User: The target is a DUF6455 domain-containing protein from Hyphomicrobiales, possibly just one domain of it. The site is mostly helical and rich in arginine, and the binder is a nanobody.

Target: MYRWITGRFARQARLMGAMMERLGVTPEAAASRGRLYDAANRRCLWCDAHRSCGKWIEQNRSAEGGPGFCPNARFFADIGRGGAVR

Starting nanobody: AVQLQASGGGFVQPGGSLRLSCAASGFTSSTSAIGWFRQAPGKEREFVSAIEESGGETYYADSVKGRFTISRDNSKNTVYLQMNSLRAEDTATYYCARGLLDDLDFSDDPDFYFVWGQGTQVTVSS

In silico complex, binder last:
């Protein structure tokens, strides 16, 4: 029983962390958003696009923005908007 | 992008050996791992073995412990599965996959693997 719950938490947490790494979003920067970060984690926890998310992560070493299917794409964009546009 | 190419399958008699290779192209990550899975006709995909990229920790399904050895050649970005003492029940299409593993927990769960190679057929028959 508990393995399916802990498995989902573990998988989604790893996906969230990997996505942040690809986007240059540090845990500190994300955490500074307080309740917005809590909401982002909840969106990721219940996201059913984990297969597409994992595939995107494995195919992108770095990126300016997250994939369009990600429910947190705006959250990440708001944090990572320090980069040059061109 | 990361792409995986599995090779080394073939026909072998019981008790024989084969070595499968999984060549990865593209970037690598210290949190990634390579797993081997297999699927026989009419059966669900089954975990065989995994190796973490960092540290080289390994995990094996009980059905293959002592007979199969997973290893990695760091210089060639290739993972090997040495299969010894092969049995008829090892007959399957073997797939390698790459996933996000912090440790070996959930190494047997295909939902943690997000890039899959084409399969290579292993047939063990007298």
């Amino acid at each position: 029983m508990y393995r399916w719950i802990t498995g989902r938490f573990a998988r989604q947490a790893r996906l969230m962390g990997a996505m942040m790494e690809r986007l240059g979003v540090t845990p500190e920067a994300a955490a500074s958003r307080g309740r917005l970060y809590d909401a982002a984690n909840r969106r990721c926890l219940w996201c059913d696009a984990h297969r597409s998310c994992g595939k995107w992560i494995e195919q992108n070493r770095s990126a300016e923005g997250g994939p369009g299917f990600c429910p947190n794409a705006r959250f990440f964009a708001d944090i990572g908007r320090g980069g040059a546009v061109r | 992008a990361v792409q995986l190419q599995a090779s080394g399958g073939g026909f072998v008699q019981p008790g024989g050996s084969l070595r499968l290779s999984c060549a990865a192209s593209g970037f690598t990550s210290s949190t990634s791992a390579i797993g081997w899975f297999r699927q026989a006709p009419g059966k669900e995909r089954e975990f065989v073995s995994a190796i973490e990229e960092s540290g080289g920790e390994t995990y094996y399904a009980d059905s293959v412990k002592g007979r199969f050895t997973i290893s990695r050649d760091n210089s060639k970005n290739t993972v090997y599965l040495q299969m010894n003492s092969l049995r008829a029940e090892d007959t399957a299409t073997y797939y390698c996959a790459r996933g996000l593993l912090d440790d070996l927990d959930f190494s047997d769960d295909p939902d943690f693997y997000f890039v899959w190679g084409q399969g290579t057929q292993v047939t063990v028959s007298s």

How are variants compared?

Advisor: Each is compared with the parent sequence, the best design so far. All structures and outcomes come from computation, with nothing measured experimentally. Numbering runs sequentially along each chain, not by an antibody scheme, and replacements are always in the binder.

User: What does G99L+F114M do in CDR3? Gly99 grazes target Glu58, while Phe114 rests against target Arg11, Leu15, Arg51 and Gly54.

Advisor: This variant is predicted to bind far worse, with no reliable pose. Flexible methionine may fill the ring's space poorly, or leucine may crowd the loop.

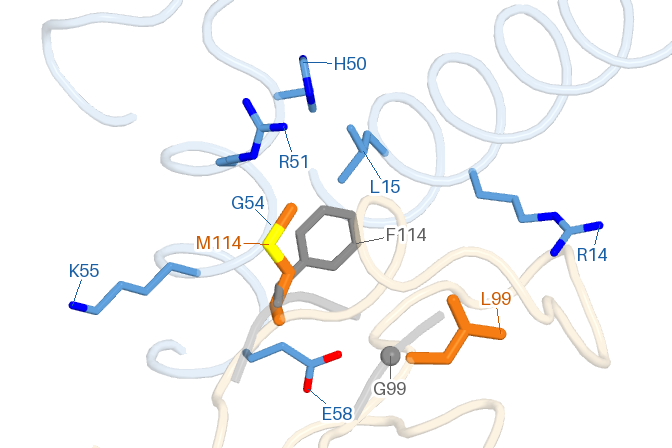
G99L+F114M on the parent's pose near target Leu15, Arg51 and Glu58, with old side chains gray, new ones orange and target residues blue. Throughout, dashed lines are the polar contacts of just the one model drawn; a bond that most other predictions lack is treated as absent in the text.

User: And T28V+F106S? Thr28 in CDR1 brushes target Arg61, and Phe106 in CDR3 covers target Arg3, Gly7 and Ala10.

Advisor: A large predicted loss, leaving the placement uncertain. Glycine and alanine leave a flat patch on a helix, which serine is probably too small to cover.

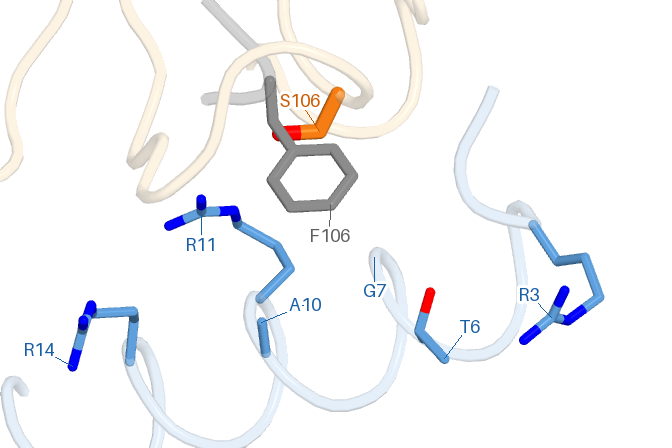
F106S beside target Arg3, Gly7 and Ala10.

User: I34M+F114A changes Ile34, a CDR1 residue without steady target contact, and the ring against target Leu15. What follows?

Advisor: It is expected to be a much weaker binder, and no dependable pose emerges. Alanine plausibly leaves a gap at the interface, though Met34 could also disturb the nanobody itself.

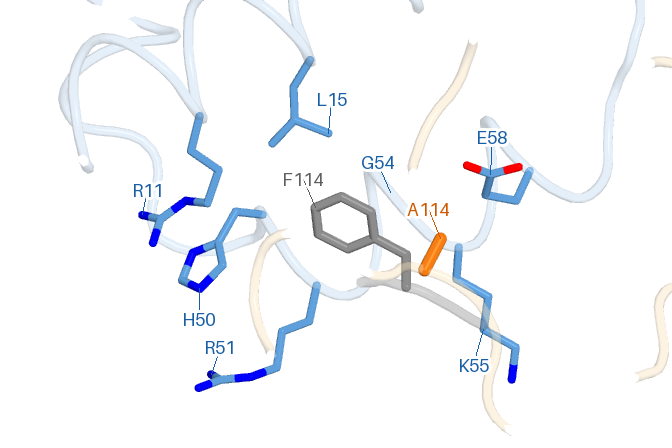
F114A on the parent's pose, near target Arg11, Leu15 and Arg51.

User: What about G99F+F106Y, enlarging the glycine near target Glu58 and the ring over target Arg3, Gly7 and Ala10?

Advisor: The pair is predicted to diminish binding. Phe99 only skims target Glu58, and Tyr106 keeps target Gly7 and Ala10 but loses Arg3. Binder Phe114 gains target His50, while binder Ala1 and Phe27 lose target Gln59, and Phe27 also loses Asn60. The added bulk may shift how the nanobody sits.

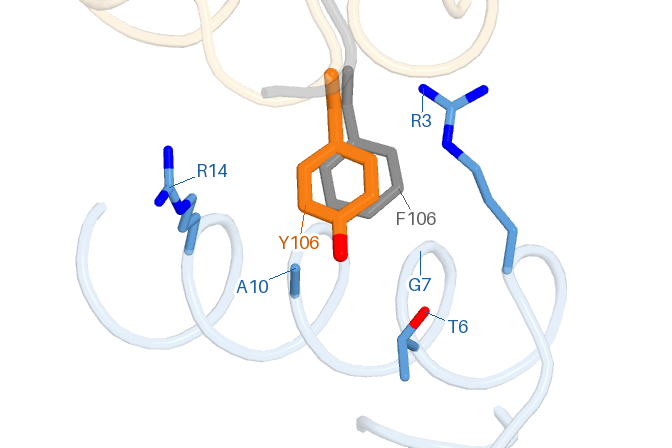
F106Y near target Gly7 and Ala10.

User: F106Y+D108T pairs that ring replacement with one at CDR3's Asp108, which forms a salt bridge with target Arg3. How does it fare?

Advisor: It is predicted to bind worse, and its contacts are uncertain. Neutral threonine cannot form the salt bridge, a likely cost, although the tyrosine's share is unknown.

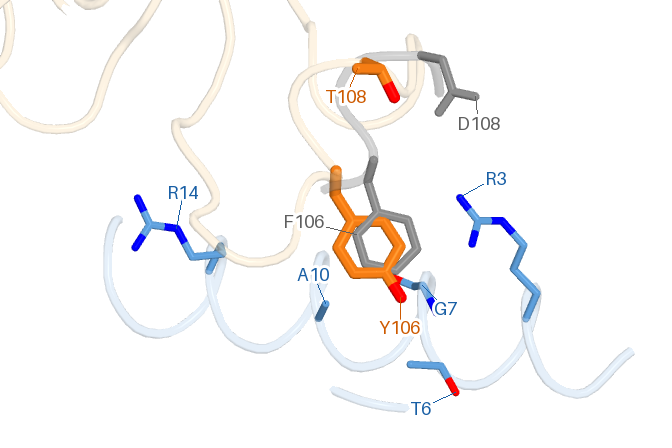
F106Y+D108T with target Arg3, Gly7 and Ala10.

User: And S54E+D102I+F114A? Ser54 in CDR2 has no steady partner, Asp102 in CDR3 pairs with target Arg14, and Phe114 lies against target Leu15 and its neighbours.

Advisor: The predicted loss is large, with no trustworthy pose. Removing both a salt bridge and a broad ring probably strips CDR3 of too much support.

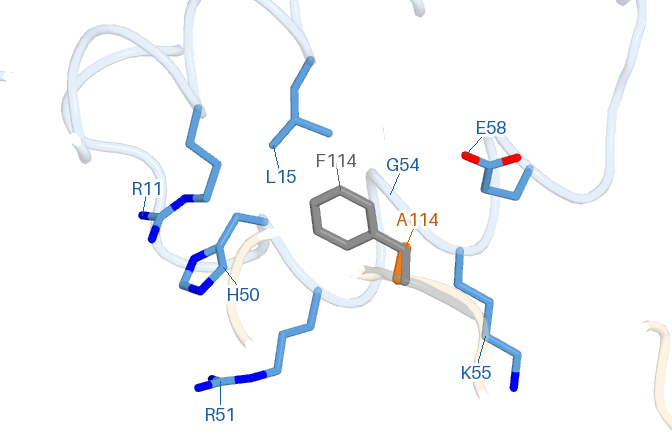
F114A overlaid on the parent's pose beside target Leu15, Arg51 and Gly54.

User: What happens with R98H+F106Y? Arg98 in CDR3 lies against target Glu58 in a salt bridge, and Phe106 covers the patch around target Gly7.

Advisor: This variant is predicted to bind better and becomes the parent sequence. His98 hydrogen-bonds to target Glu58. Tyr106 keeps target Arg3, Gly7 and Ala10, adding packing and a hydrogen bond with Thr6. Binder Leu100 gains target Glu58, while binder Phe27 leaves Glu58, Gln59 and Asn60. The hydroxyl may help secure the ring, but F106Y also appears in two predicted losses, so any benefit seems to depend on the accompanying replacement.

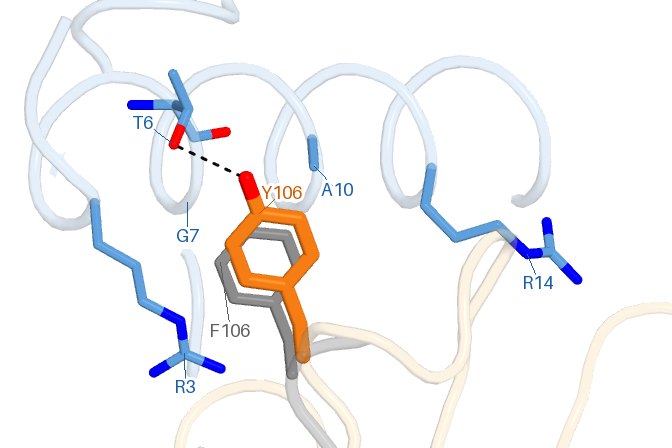
F106Y alongside target Arg3, Thr6, Gly7 and Ala10.

User: How about L100N+D102N? Leu100 in CDR3 touches target Ile57 and Glu58, and Asp102 pairs with target Arg14.

Advisor: It is predicted to diminish binding sharply, and the complex cannot be placed reliably. The asparagines offer neither leucine's nonpolar surface nor aspartate's charge, and either loss could matter.

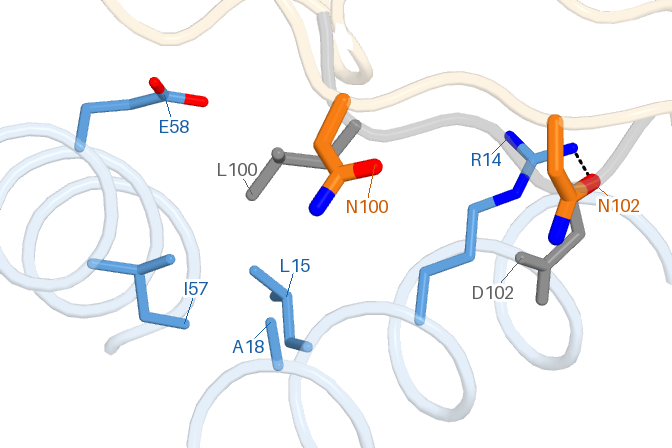
L100N+D102N near target Arg14, Ile57 and Glu58.

User: L100Q+F114N replaces that leucine and the ring now touching target Leu15, Arg51 and Gly54. What is the result?

Advisor: A much weaker binder is expected, without a settled pose. Amides are costly to remove from water, so they probably suit these packing positions poorly.

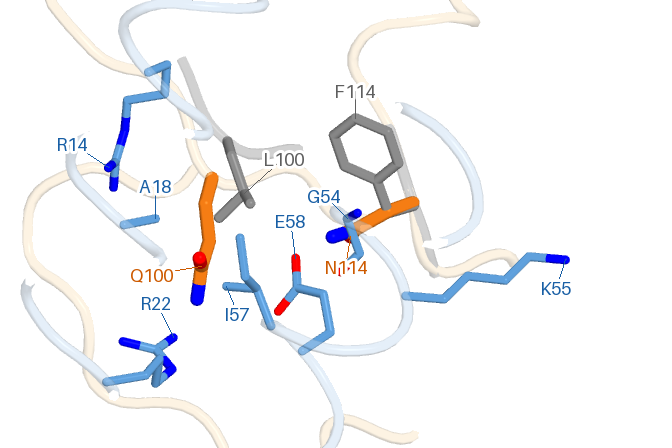
L100Q+F114N on the parent's pose, with target Gly54, Ile57 and Glu58.

User: And L100N+Y106N+F114Q, whose old side chains sit by target Ile57, Thr6 and Leu15, respectively?

Advisor: This is predicted to bind far worse, with no clear arrangement. Three packing side chains disappear together, which likely explains the result without showing which matters most.

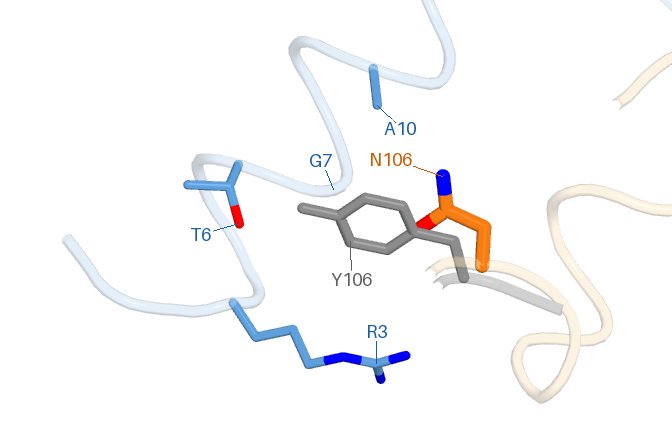
Y106N on the parent's pose beside target Thr6, Gly7 and Ala10.

User: What of T31N+S32Y+D105L? In CDR1, Thr31 hydrogen-bonds to target Arg14 through backbone and side chain, while Ser32 lacks a steady partner. In CDR3, Asp105 has a backbone hydrogen bond to target Arg3.

Advisor: The outcome is a predicted loss. Neither Asn31 nor Tyr32 holds a steady contact, whereas Leu105 keeps the backbone bond. Losing the bonds to target Arg14 is the likeliest cause.

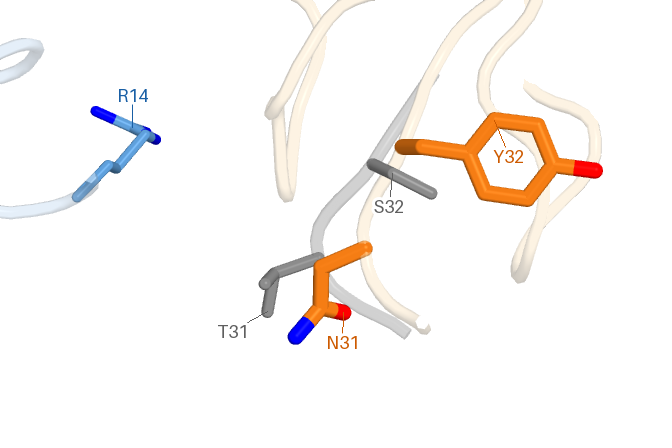
T31N+S32Y with target Arg14.

User: T31N+H98R changes the same threonine and the histidine bonded to target Glu58. How does that compare?

Advisor: It is expected to be a weaker binder. Asn31 again loses target Arg14, and Arg98 restores the salt bridge to target Glu58. Binder Phe27 regains target Glu58 and Asn60, while binder Leu100 loses Glu58. Both variants containing T31N fall behind, suggesting that threonine matters, though neither isolates it.

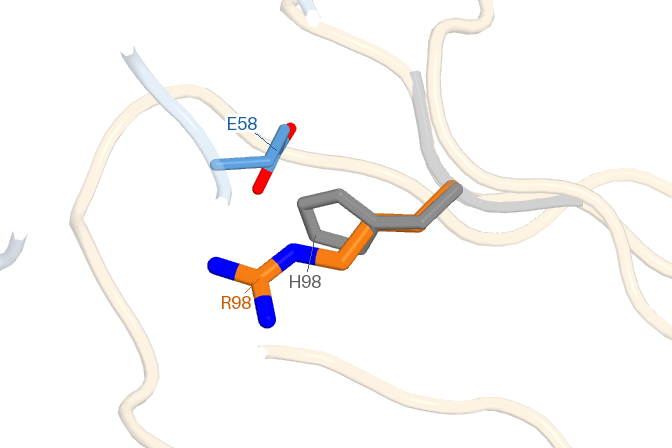
H98R beside target Glu58.

User: What about H98Y+F112V? His98 bonds to target Glu58, and Phe112 in CDR3 lies over target Gly7, Ala10 and Arg11.

Advisor: Binding is predicted to be far worse, with no credible pose. Valine may be too short to cover the helix, and tyrosine may be too large for the histidine's place.

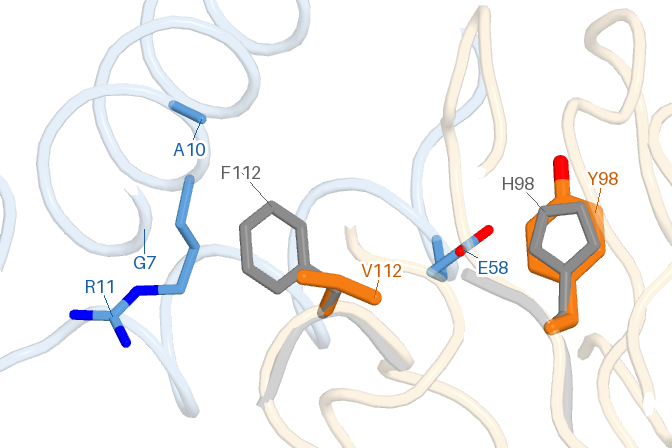
H98Y+F112V on the parent's pose, near target Gly7, Ala10, Arg11 and Glu58.

User: And Y106N+D111L? Tyr106 covers the patch by target Thr6, while CDR3's Asp111 forms salt bridges with target Arg11 and Arg51.

Advisor: A large loss is predicted, and the new contacts are unresolved. Leucine cannot balance the arginines' charge, and asparagine probably leaves the flat patch exposed.

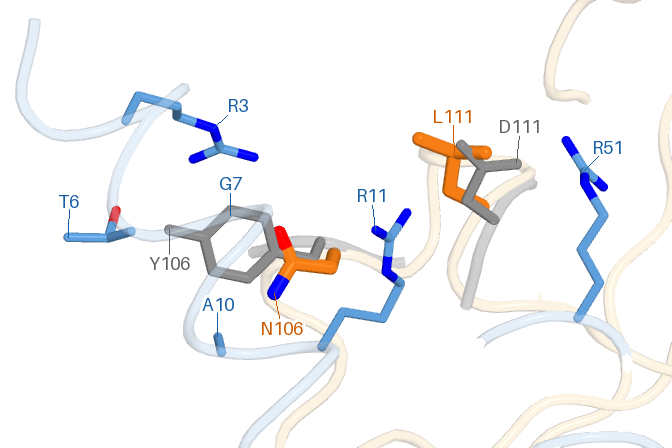
Y106N+D111L with target Thr6, Gly7, Arg11 and Arg51.

User: How does T31I+F112L do, replacing the threonine bonded to target Arg14 and the ring over target Gly7, Ala10 and Arg11?

Advisor: It is expected to be a far weaker binder, lacking a reliable pose. Isoleucine has no hydroxyl, and leucine, though nonpolar, may not reproduce the ring's flat fit.

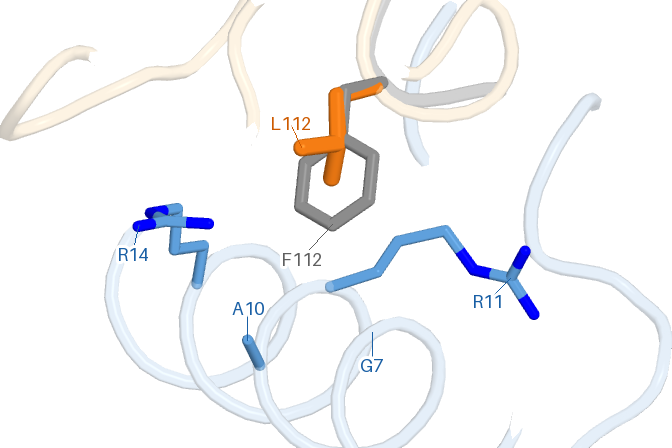
F112L near target Gly7, Ala10 and Arg11.

User: What does F27Y+S29D+D105Y do? In CDR1, Phe27 rests on target Arg61 and Ser29 grazes target Arg14. Asp105 has its backbone bond to target Arg3.

Advisor: Together they are predicted to boost binding, and all three enter the parent sequence. Tyr27 has no steady contact, Tyr105 keeps the backbone bond, and binder Leu100 gains target Arg14. Asp29 forms a salt bridge with target Arg22 but sits near the like charges of target Glu21 and Glu58. The new pairing may outweigh that repulsion, though no single replacement can take the credit.

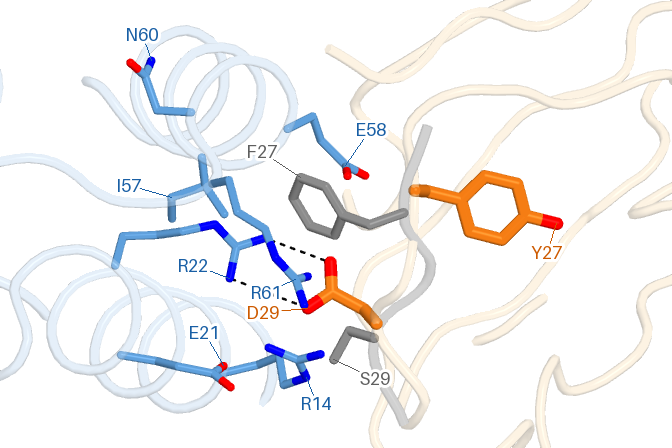
F27Y+S29D near target Glu21, Arg22, Glu58 and Arg61.

User: And L100R+L101E+F114D in CDR3? Leu100 touches target Arg14, Ile57 and Glu58, Leu101 brushes Arg14, and Phe114 meets target Arg11, Leu15, Arg51 and Gly54.

Advisor: That brings a large predicted loss and no dependable pose. Despite the opposite charges nearby, positions 100 and 114 seem to need nonpolar packing, which even an arginine's carbon chain can offer them.

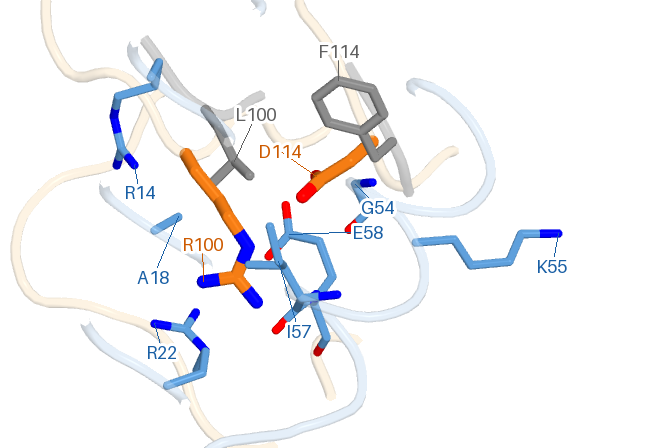
L100R+F114D on the parent's pose, beside target Arg14, Gly54 and Glu58.

User: What about H98N+L101D+V115K? His98 bonds to target Glu58, CDR3's Val115 leans on it, and Leu101 lightly touches target Arg14.

Advisor: It is predicted to bind much worse, with its placement uncertain. The new charges look complementary, so the contacts do not readily explain this, though asparagine might fall short of target Glu58.

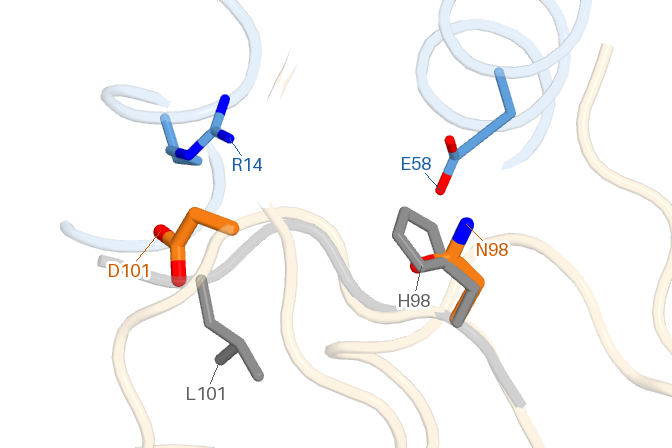
H98N+L101D on the parent's pose, with target Arg14 and Glu58.

User: Which design is best overall?

Advisor: The one carrying F27Y+S29D+R98H+D105Y+F106Y is predicted to bind far better than the start, with moderate confidence in its modelled interface.

Its sequence: AVQLQASGGGFVQPGGSLRLSCAASGYTDSTSAIGWFRQAPGKEREFVSAIEESGGETYYADSVKGRFTISRDNSKNTVYLQMNSLRAEDTATYYCAHGLLDDLYYSDDPDFYFVWGQGTQVTVSS

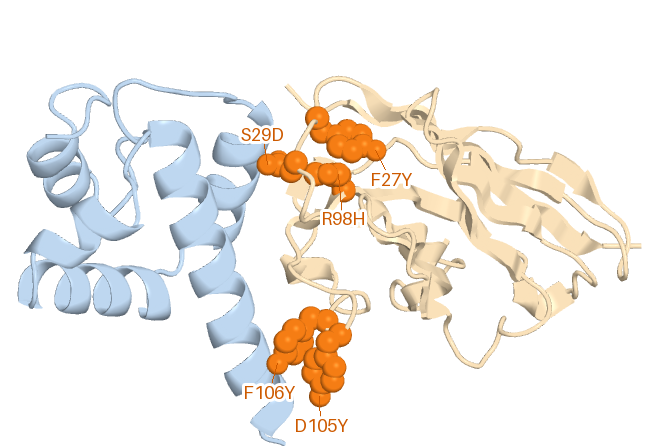
The final complex, with the target pale blue, the binder pale orange and side chains that differ from the start as orange spheres.

User: What does this target want from a binder?

Advisor: The predictions favor a CDR3 combining broad packing surfaces with well-placed acids, though replacements always come in groups, so individual roles are inferred. Binder Tyr106 and Phe112 cover the helix around target Gly7 and Ala10, with the tyrosine bonding to target Thr6. Binder Phe114 meets target Leu15 and Gly54, and binder Leu100 and Val115 lie against target Glu58.

Binder aspartates 29, 102 and 108 pair with target Arg22, Arg14 and Arg3, respectively, and Asp111 bridges target Arg11 and Arg51. Binder Thr31 and His98 supply hydrogen bonds to target Arg14 and Glu58, while position 105 keeps its backbone bond with varied side chains.

The predictions argue against shrinking the rings at 106, 112 and 114, neutralizing the paired aspartates, replacing Thr31, or putting polar or charged side chains at 100 and 114.